Designing a minibinder against a Roseobacteraceae DUF306 protein

The target was a DUF306 domain-containing protein from Roseobacteraceae, or possibly one domain of it, with this sequence: MRGLILAGLLSALVPGAWAGMTLHPENARWVLQSMGGASVDFDASLDLTTPGTVNGKAPCNSFGGKVEGAWPDLSFGPLRMTRRACPELAQEHAFVMALQQVTQAELRDDQLVLRDAAGGELVFSPAP

The starting design was a 64-residue minibinder: SELEEVEEELRFYANEMKFYAEAIKEGIESGELSDEQIGQVIKIYLEAEKNYEKYLELYKELLQ

Structure prediction before any mutation:
Amino acid sequence: MRGLILAGLLSALVPGAWAGMTLHPENARWVLQSMGGASVDFDASLDLTTPGTVNGKAPCNSFGGKVEGAWPDLSFGPLRMTRRACPELAQEHAFVMALQQVTQAELRDDQLVLRDAAGGELVFSPAP
Amino acid sequence: SELEEVEEELRFYANEMKFYAEAIKEGIESGELSDEQIGQVIKIYLEAEKNYEKYLELYKELLQ
């Protein structure tokens, strides 16, 4: 992903829409693919389209909170969640706990990778 | 402060215990969760209880 181009009013080379769209490529919707190196068999997603805010869907519940820090040293604040039980509640718990341990983010070949301090990863693909 | 941080952890795990205890009860009563799924949630509840007890001991030490 390209970085911000700064060079004294280069607006002719970078339309305003391009500058806004390229500053935060992670500000998209993301679908969970793997957790801890293993493919997941449940549905979960992350919505980062609102800067500073995280929203998402876990198997049983939706959630929201704040994005803390700055790329690539991101973490999530306390997550507010709906409180429903469903058959995937244990998998949801593992996903949410992993999210709350995240300290770093990376874009790797169009995938969002979130990592904790121990090197555990959550890997997301772009939402359709 | 450290005391305030420990109080926050206690509140967090108390809320976790409450939620998962209710989920276990409802899963049993509704029949929507299998015995295996209920067992998985029981393990989550017990881990929350273990953490609550850990922070409770730390809290008592900080008050000495």
């Amino acid at each position: 992903m390209r970085g911000l181009i700064l060079a004294g009013l280069l607006s002719a080379l970078v339309p305003g829409a391009w500058a806004g769209m390229t500053l935060h490529p992670e500000n998209a919707r993301w679908v969970l693919q793997s957790m801890g190196g293993a493919s997941v068999d449940f549905d979960a997603s992350l919505d980062l389209t609102t800067p500073g805010t995280v929203n998402g869907k876990a198997p049983c519940n939706s959630f929201g909170g704040k994005v803390e820090g700055a790329w690539p040293d991101l973490s999530f604040g306390p997550l507010r969640m709906t409180r429903r039980a469903c058959p995937e509640l244990a998998q949801e718990h593992a996903f949410v706990m992993a999210l709350q341990q995240v300290t770093q983010a990376e874009l790797r070949d169009d995938q969002l990778v979130l990592r904790d301090a121990a090197g555990g990863e959550l890997v997301f693909s772009p939402a359709p | 402060s450290e005391l305030e941080e420990v109080e926050e952890e206690l509140r967090f795990y108390a809320n976790e215990m409450k939620f998962y205890a209710e989920a276990i009860k409802e899963g049993i009563e509704s029949g929507e969760l299998s015995d295996e799924q209920i067992g998985q949630v029981i393990k989550i509840y017990l881990e929350a209880e273990k953490n609550y007890e850990k922070y409770l001991e730390l809290y008592k030490e900080l008050l000495q």

The site on the target comprised a loop, Arg83 through Pro87, and an adjoining helix bearing Leu89, Ala90, Gln91 and His93. Each variant was made from the best design so far, called the current lead, and compared with it. Nothing was measured in a lab: both the structures and the outcomes were computed predictions.

1. Relative to the starting design, swapping binder Phe19 to Gln and Tyr20 to Trp was predicted to disfavor complex formation. In the binder's first helix, Phe19 had rested against target Arg83 and Leu89, while Tyr20 had touched target Leu89 and His93 and hydrogen-bonded to the latter. The variant could not be placed reliably, so its contacts offered no explanation, and neither swap was kept.

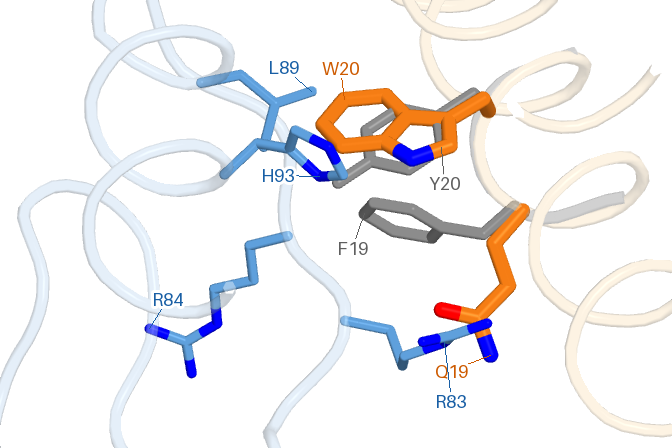
Phe19 to Gln and Tyr20 to Trp are laid onto the earlier pose near target Arg83, Arg84, Leu89 and His93, with old side chains gray, new ones orange and target residues blue. Each close-up shows one of several predicted models, with close polar atoms joined by dashes; only those that persist from model to model count as bonds in the text.

2. For binder Val41 to Ile with Ile44 to Lys, the computed binding verdict was strongly unfavorable. These second-helix residues had made nonpolar contacts, Val41 with target Leu89 and Ile44 with target Ala90 and His93. No dependable pose emerged. Burying a charged lysine there may have been costly, although the swaps were not tested apart.

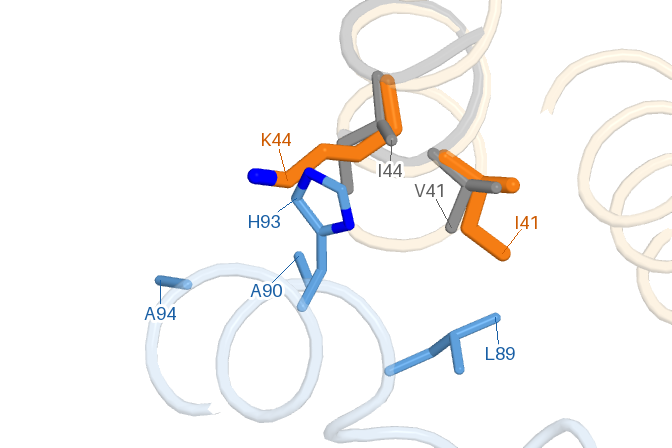
Val41 to Ile and Ile44 to Lys are laid onto the earlier pose beside target Leu89, Ala90, His93 and Ala94.

3. Judged against the current lead, binder Gln37 to His conferred diminished predicted binding. The second-helix glutamine had leaned on target Pro87 and hydrogen-bonded to its backbone. A stiffer histidine might not reproduce that geometry, but the variant's placement was too uncertain to tell.

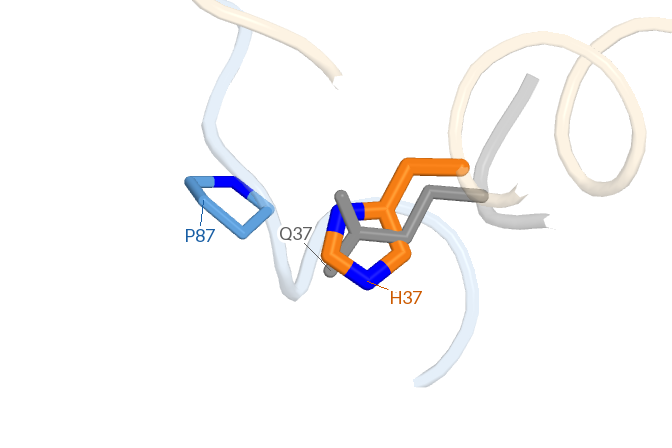
Gln37 to His is shown with target Pro87.

4. With Asn15 swapped to Pro, the binder was predicted to bind much like the current lead, which stayed in place. Both residues only grazed target Arg83 from the first helix. Proline usually disrupts helices, but no clear penalty appeared here.

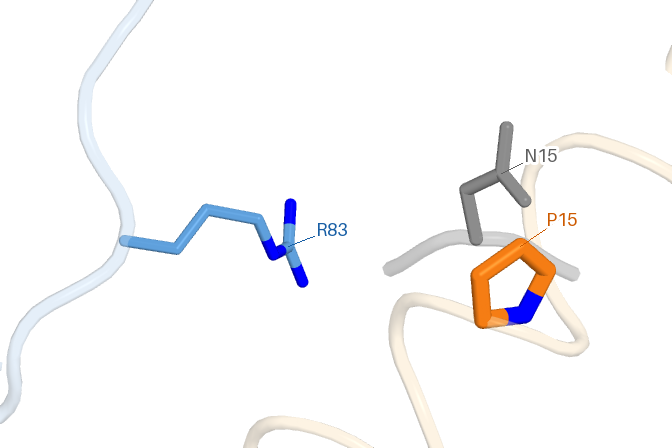
Asn15 to Pro is shown with target Arg83.

5. The variant with binder Phe19 to Tyr and Gln40 to His had weaker modelled binding than the current lead. Phe19 had covered target Arg83 and Leu89, and Gln40, in the second helix, had met target Ala90. Without a trustworthy pose, the loss could not be traced to either the added hydroxyl or the histidine.

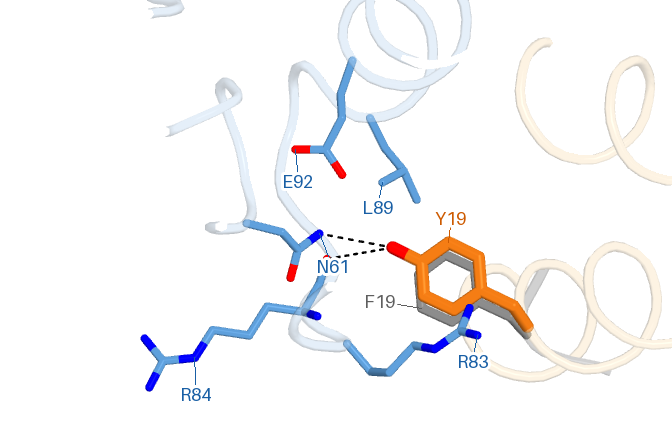
Phe19 to Tyr is shown among target Asn61, Arg83, Arg84, Leu89 and Glu92.

6. Binder Val41 to Leu was classed as affinity-enhancing in the prediction, and this variant became the current lead. Valine had reached only target Leu89, whereas leucine also reached Ala90. The longer side chain probably filled this nonpolar patch better, outweighing the loss of binder Gln37's packing against target Pro87.

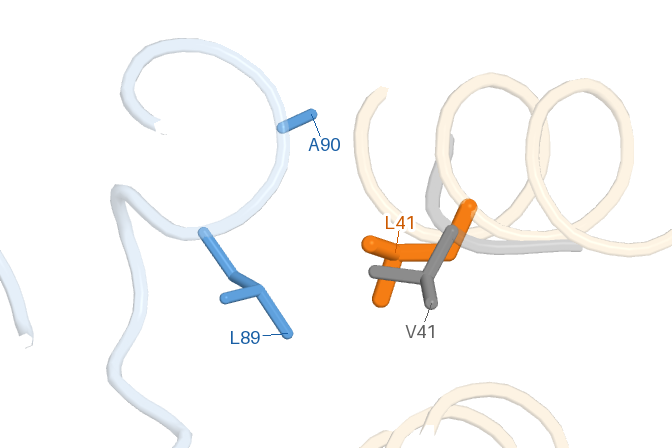
Val41 to Leu is shown with target Leu89 and Ala90.

7. Relative to the current lead, binder Tyr20 to Phe with Leu33 to Phe was predicted to favor complex formation strongly, and both were carried forward. Phe20 gave up the hydrogen bond to target His93 but lay against both that residue and Leu89. In the binder's loop, Leu33 had touched only target Pro87, while Phe33 spread across Ala85, Cys86 and Pro87. Binder Gln37 also regained its packing against that proline. Broader coverage of the target loop was a plausible cause, though neither swap was isolated.

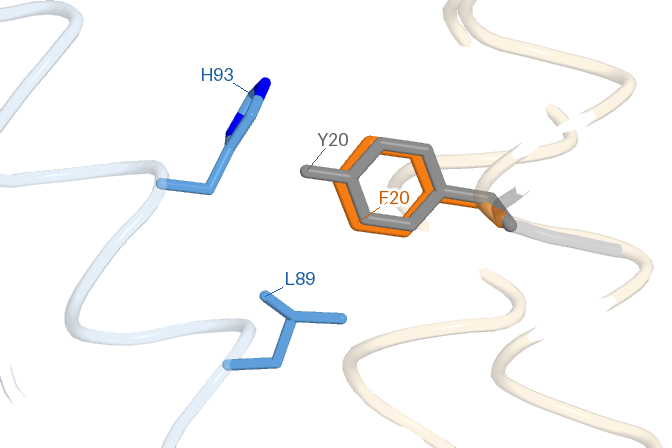
Tyr20 to Phe is shown with target Leu89 and His93.

8. For binder Asn15 to Asp with Phe20 back to Tyr, the computed binding verdict was favorable, and the pair entered the current lead. Tyr20 kept the contact with target Leu89 and traded packing against His93 for a hydrogen bond. Asp15, like asparagine, scarcely met target Arg83. The restored bond, a longer-range attraction between aspartate and arginine, or both may have helped.

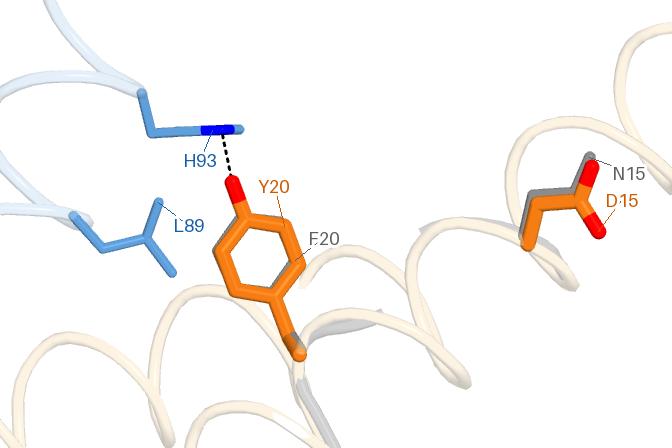
Asn15 to Asp and Phe20 to Tyr are shown with target Leu89 and His93.

9. Judged against the current lead, binder Asp15 to Arg with Leu41 to Glu conferred greatly diminished predicted binding. The model found no reliable arrangement. Glutamate would bring a charge to where leucine had covered target Leu89 and Ala90, and arginine might repel target Arg83, so either could have contributed.

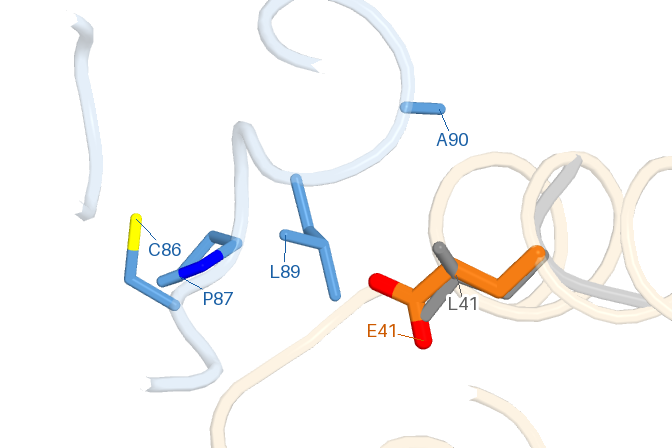
Leu41 to Glu is laid onto the earlier pose near target Cys86, Pro87, Leu89 and Ala90.

10. With Glu26 swapped to Ser and Glu32 to Arg, the binder's expected binding ended up about level with the current lead's, and neither swap was kept. Glu26, in the first helix, had brushed target Ala85, and serine made no consistent contact. Loop position 32 skimmed target Pro87 with either charge. Both positions seemed peripheral.

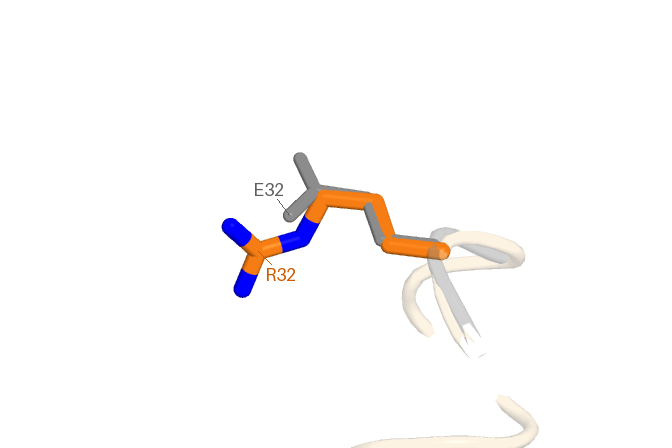
Glu32 to Arg is shown with no target residue near enough to draw.

11. The variant with binder Phe19 to Ser had far weaker modelled binding than the current lead. The ring had lain across target Arg83, Arg84 and Leu89, whereas serine offered only a hydrogen bond to Arg83. The salt bridge between binder Glu16 and target Arg83 also disappeared, although binder Tyr20 gained packing against target His93. A small polar contact apparently could not replace a broad aromatic face.

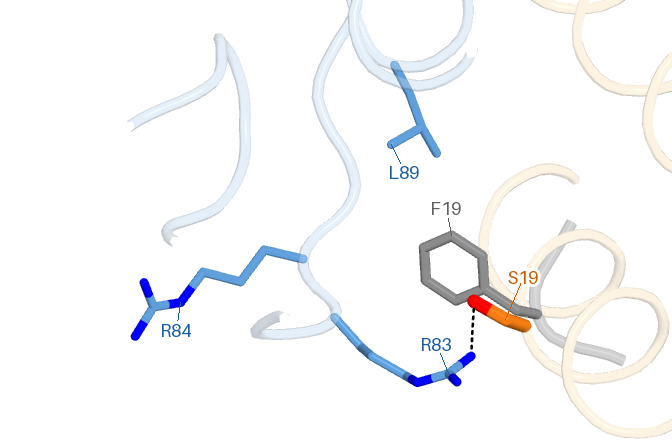
Phe19 to Ser is shown with target Arg83, Arg84 and Leu89.

12. Binder Ile44 to Met was classed as sharply affinity-reducing in the prediction. Methionine still met target Ala90 and His93, but elsewhere binder Tyr20 lost its hydrogen bond to target His93, binder Phe33 lost target Ala85, and binder Leu41 lost target Ala90. The longer, unbranched side chain may have shifted how the whole binder sat, an effect that the swapped residue's own contacts would have hidden.

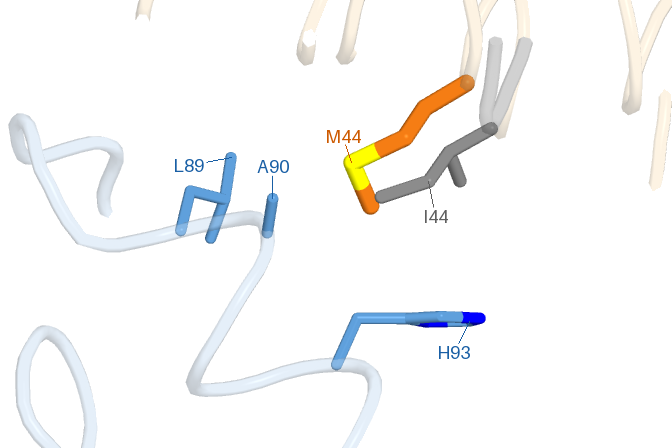
Ile44 to Met is shown with target Leu89, Ala90 and His93.

13. Relative to the current lead, binder Glu16 to Leu with Tyr20 to Met was predicted to disfavor complex formation strongly. These nonpolar first-helix replacements could supply neither the salt bridge to target Arg83 nor tyrosine's hydrogen bond to target His93. That may explain the result, but there was no credible pose to check it against.

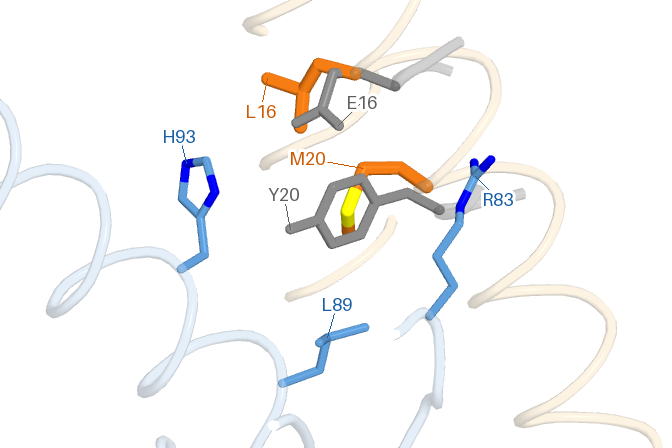
Glu16 to Leu and Tyr20 to Met are shown with target Arg83, Leu89 and His93.

14. For binder Phe19 to Ile, the computed binding verdict was unfavorable. Isoleucine kept contact with target Arg83 but lost Arg84 and Leu89, and binder Glu16 again lost its salt bridge. New contacts, from binder Phe12 to target Met97 and binder Tyr20 to target His93, did not compensate. Position 19 seemed to need the ring's shape as well as its hydrophobicity.

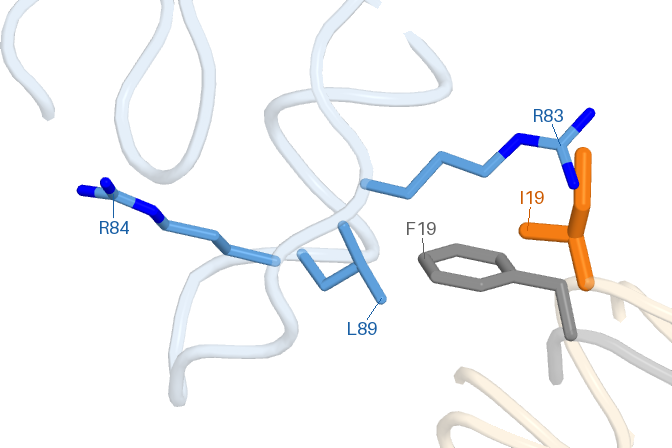
Phe19 to Ile is shown with target Arg83, Arg84 and Leu89.

15. Judged against the current lead, binder Glu16 to Tyr with Tyr20 to Val conferred much poorer predicted binding. Tyr16 rested on target His93 and hydrogen-bonded to it, while Val20 made no lasting contact. Reaching His93 from a new position apparently did not make up for losing the salt bridge to target Arg83 and the ring over target Leu89.

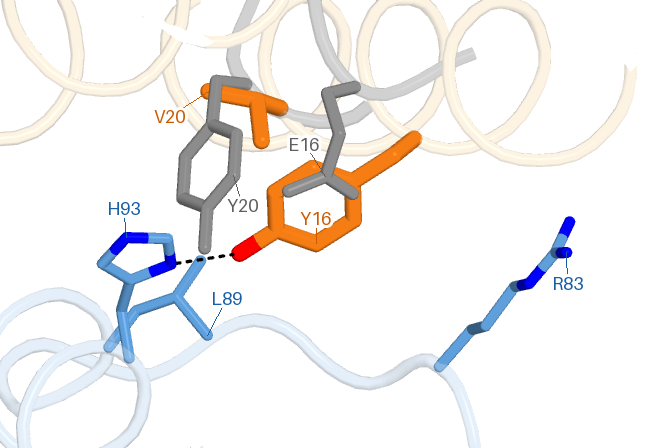
Glu16 to Tyr and Tyr20 to Val are shown with target Arg83, Leu89 and His93.

16. With Tyr20 swapped to Thr and Glu32 to Phe, the design ended up a much weaker predicted binder, with no settled pose. Short threonine probably could not reach target Leu89 and His93 as tyrosine had. It was the likelier cause, since binder Glu32 had hardly touched target Pro87, but the swaps were not separated.

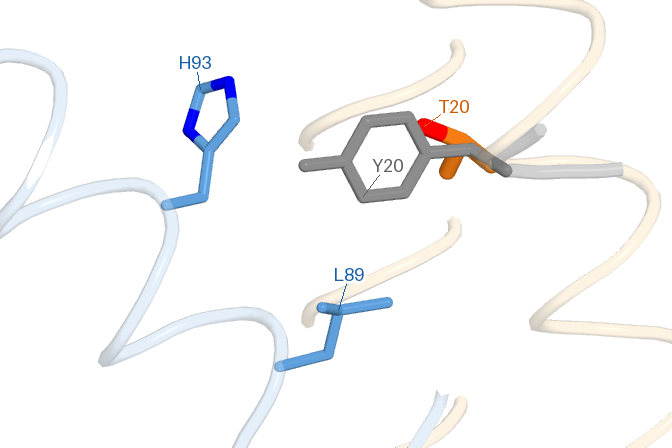
Tyr20 to Thr is shown with target Leu89 and His93.

17. The variant with binder Tyr20 to Trp alone had weaker modelled binding than the current lead. Tryptophan lay against target Leu89 and His93 but lacked tyrosine's hydrogen bond, and binder Phe19 lost contact with target Arg84. The larger ring may have disturbed its neighbor's fit.

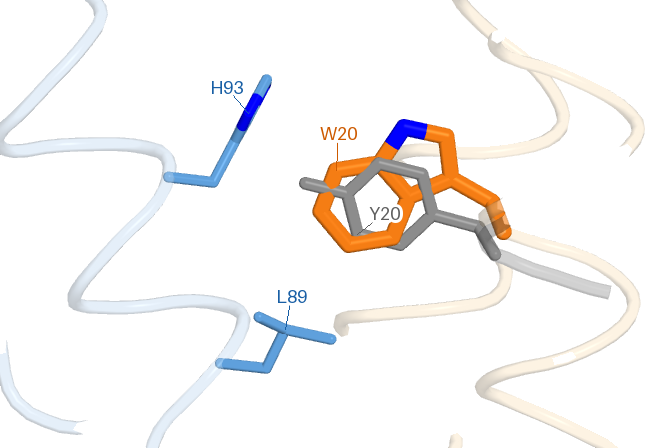
Tyr20 to Trp is shown with target Leu89 and His93.

The best design overall was variant 8, which differed from the start by Asn15 to Asp, Leu33 to Phe and Val41 to Leu. Its interface was modelled with confidence, and its predicted binding was far better than the starting design's. Its sequence was: SELEEVEEELRFYADEMKFYAEAIKEGIESGEFSDEQIGQLIKIYLEAEKNYEKYLELYKELLQ

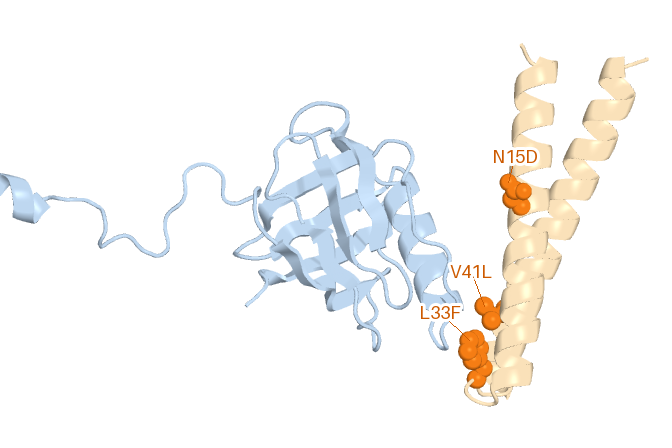
The whole final complex is shown with the target pale blue, the binder pale orange and the side chains that differ from the start as orange spheres.

Against this target, the predictions favored a closely fitted nonpolar face with a few polar anchors. On the binder's first helix, that meant Phe19 across target Arg83, Arg84 and Leu89, with acidic Glu16 paired to Arg83. Binder position 20 suited a single aromatic ring: tyrosine covered target Leu89 and hydrogen-bonded to His93, and phenylalanine also appeared in an improved variant. In the binder's loop, the best design laid Phe33 over target Ala85 to Pro87.

On the binder's second helix, the predictions favored Gln37 bonded to the backbone of target Pro87, Leu41 over target Leu89 and Ala90, and Ile44 against target Ala90 and His93, with binder Gln40 also touching that alanine. They argued against serine or isoleucine at binder position 19, tryptophan at 20, histidine at 37 and methionine at 44. Paired swaps further suggested avoiding nonaromatic residues at 20 and charges at 41 or 44.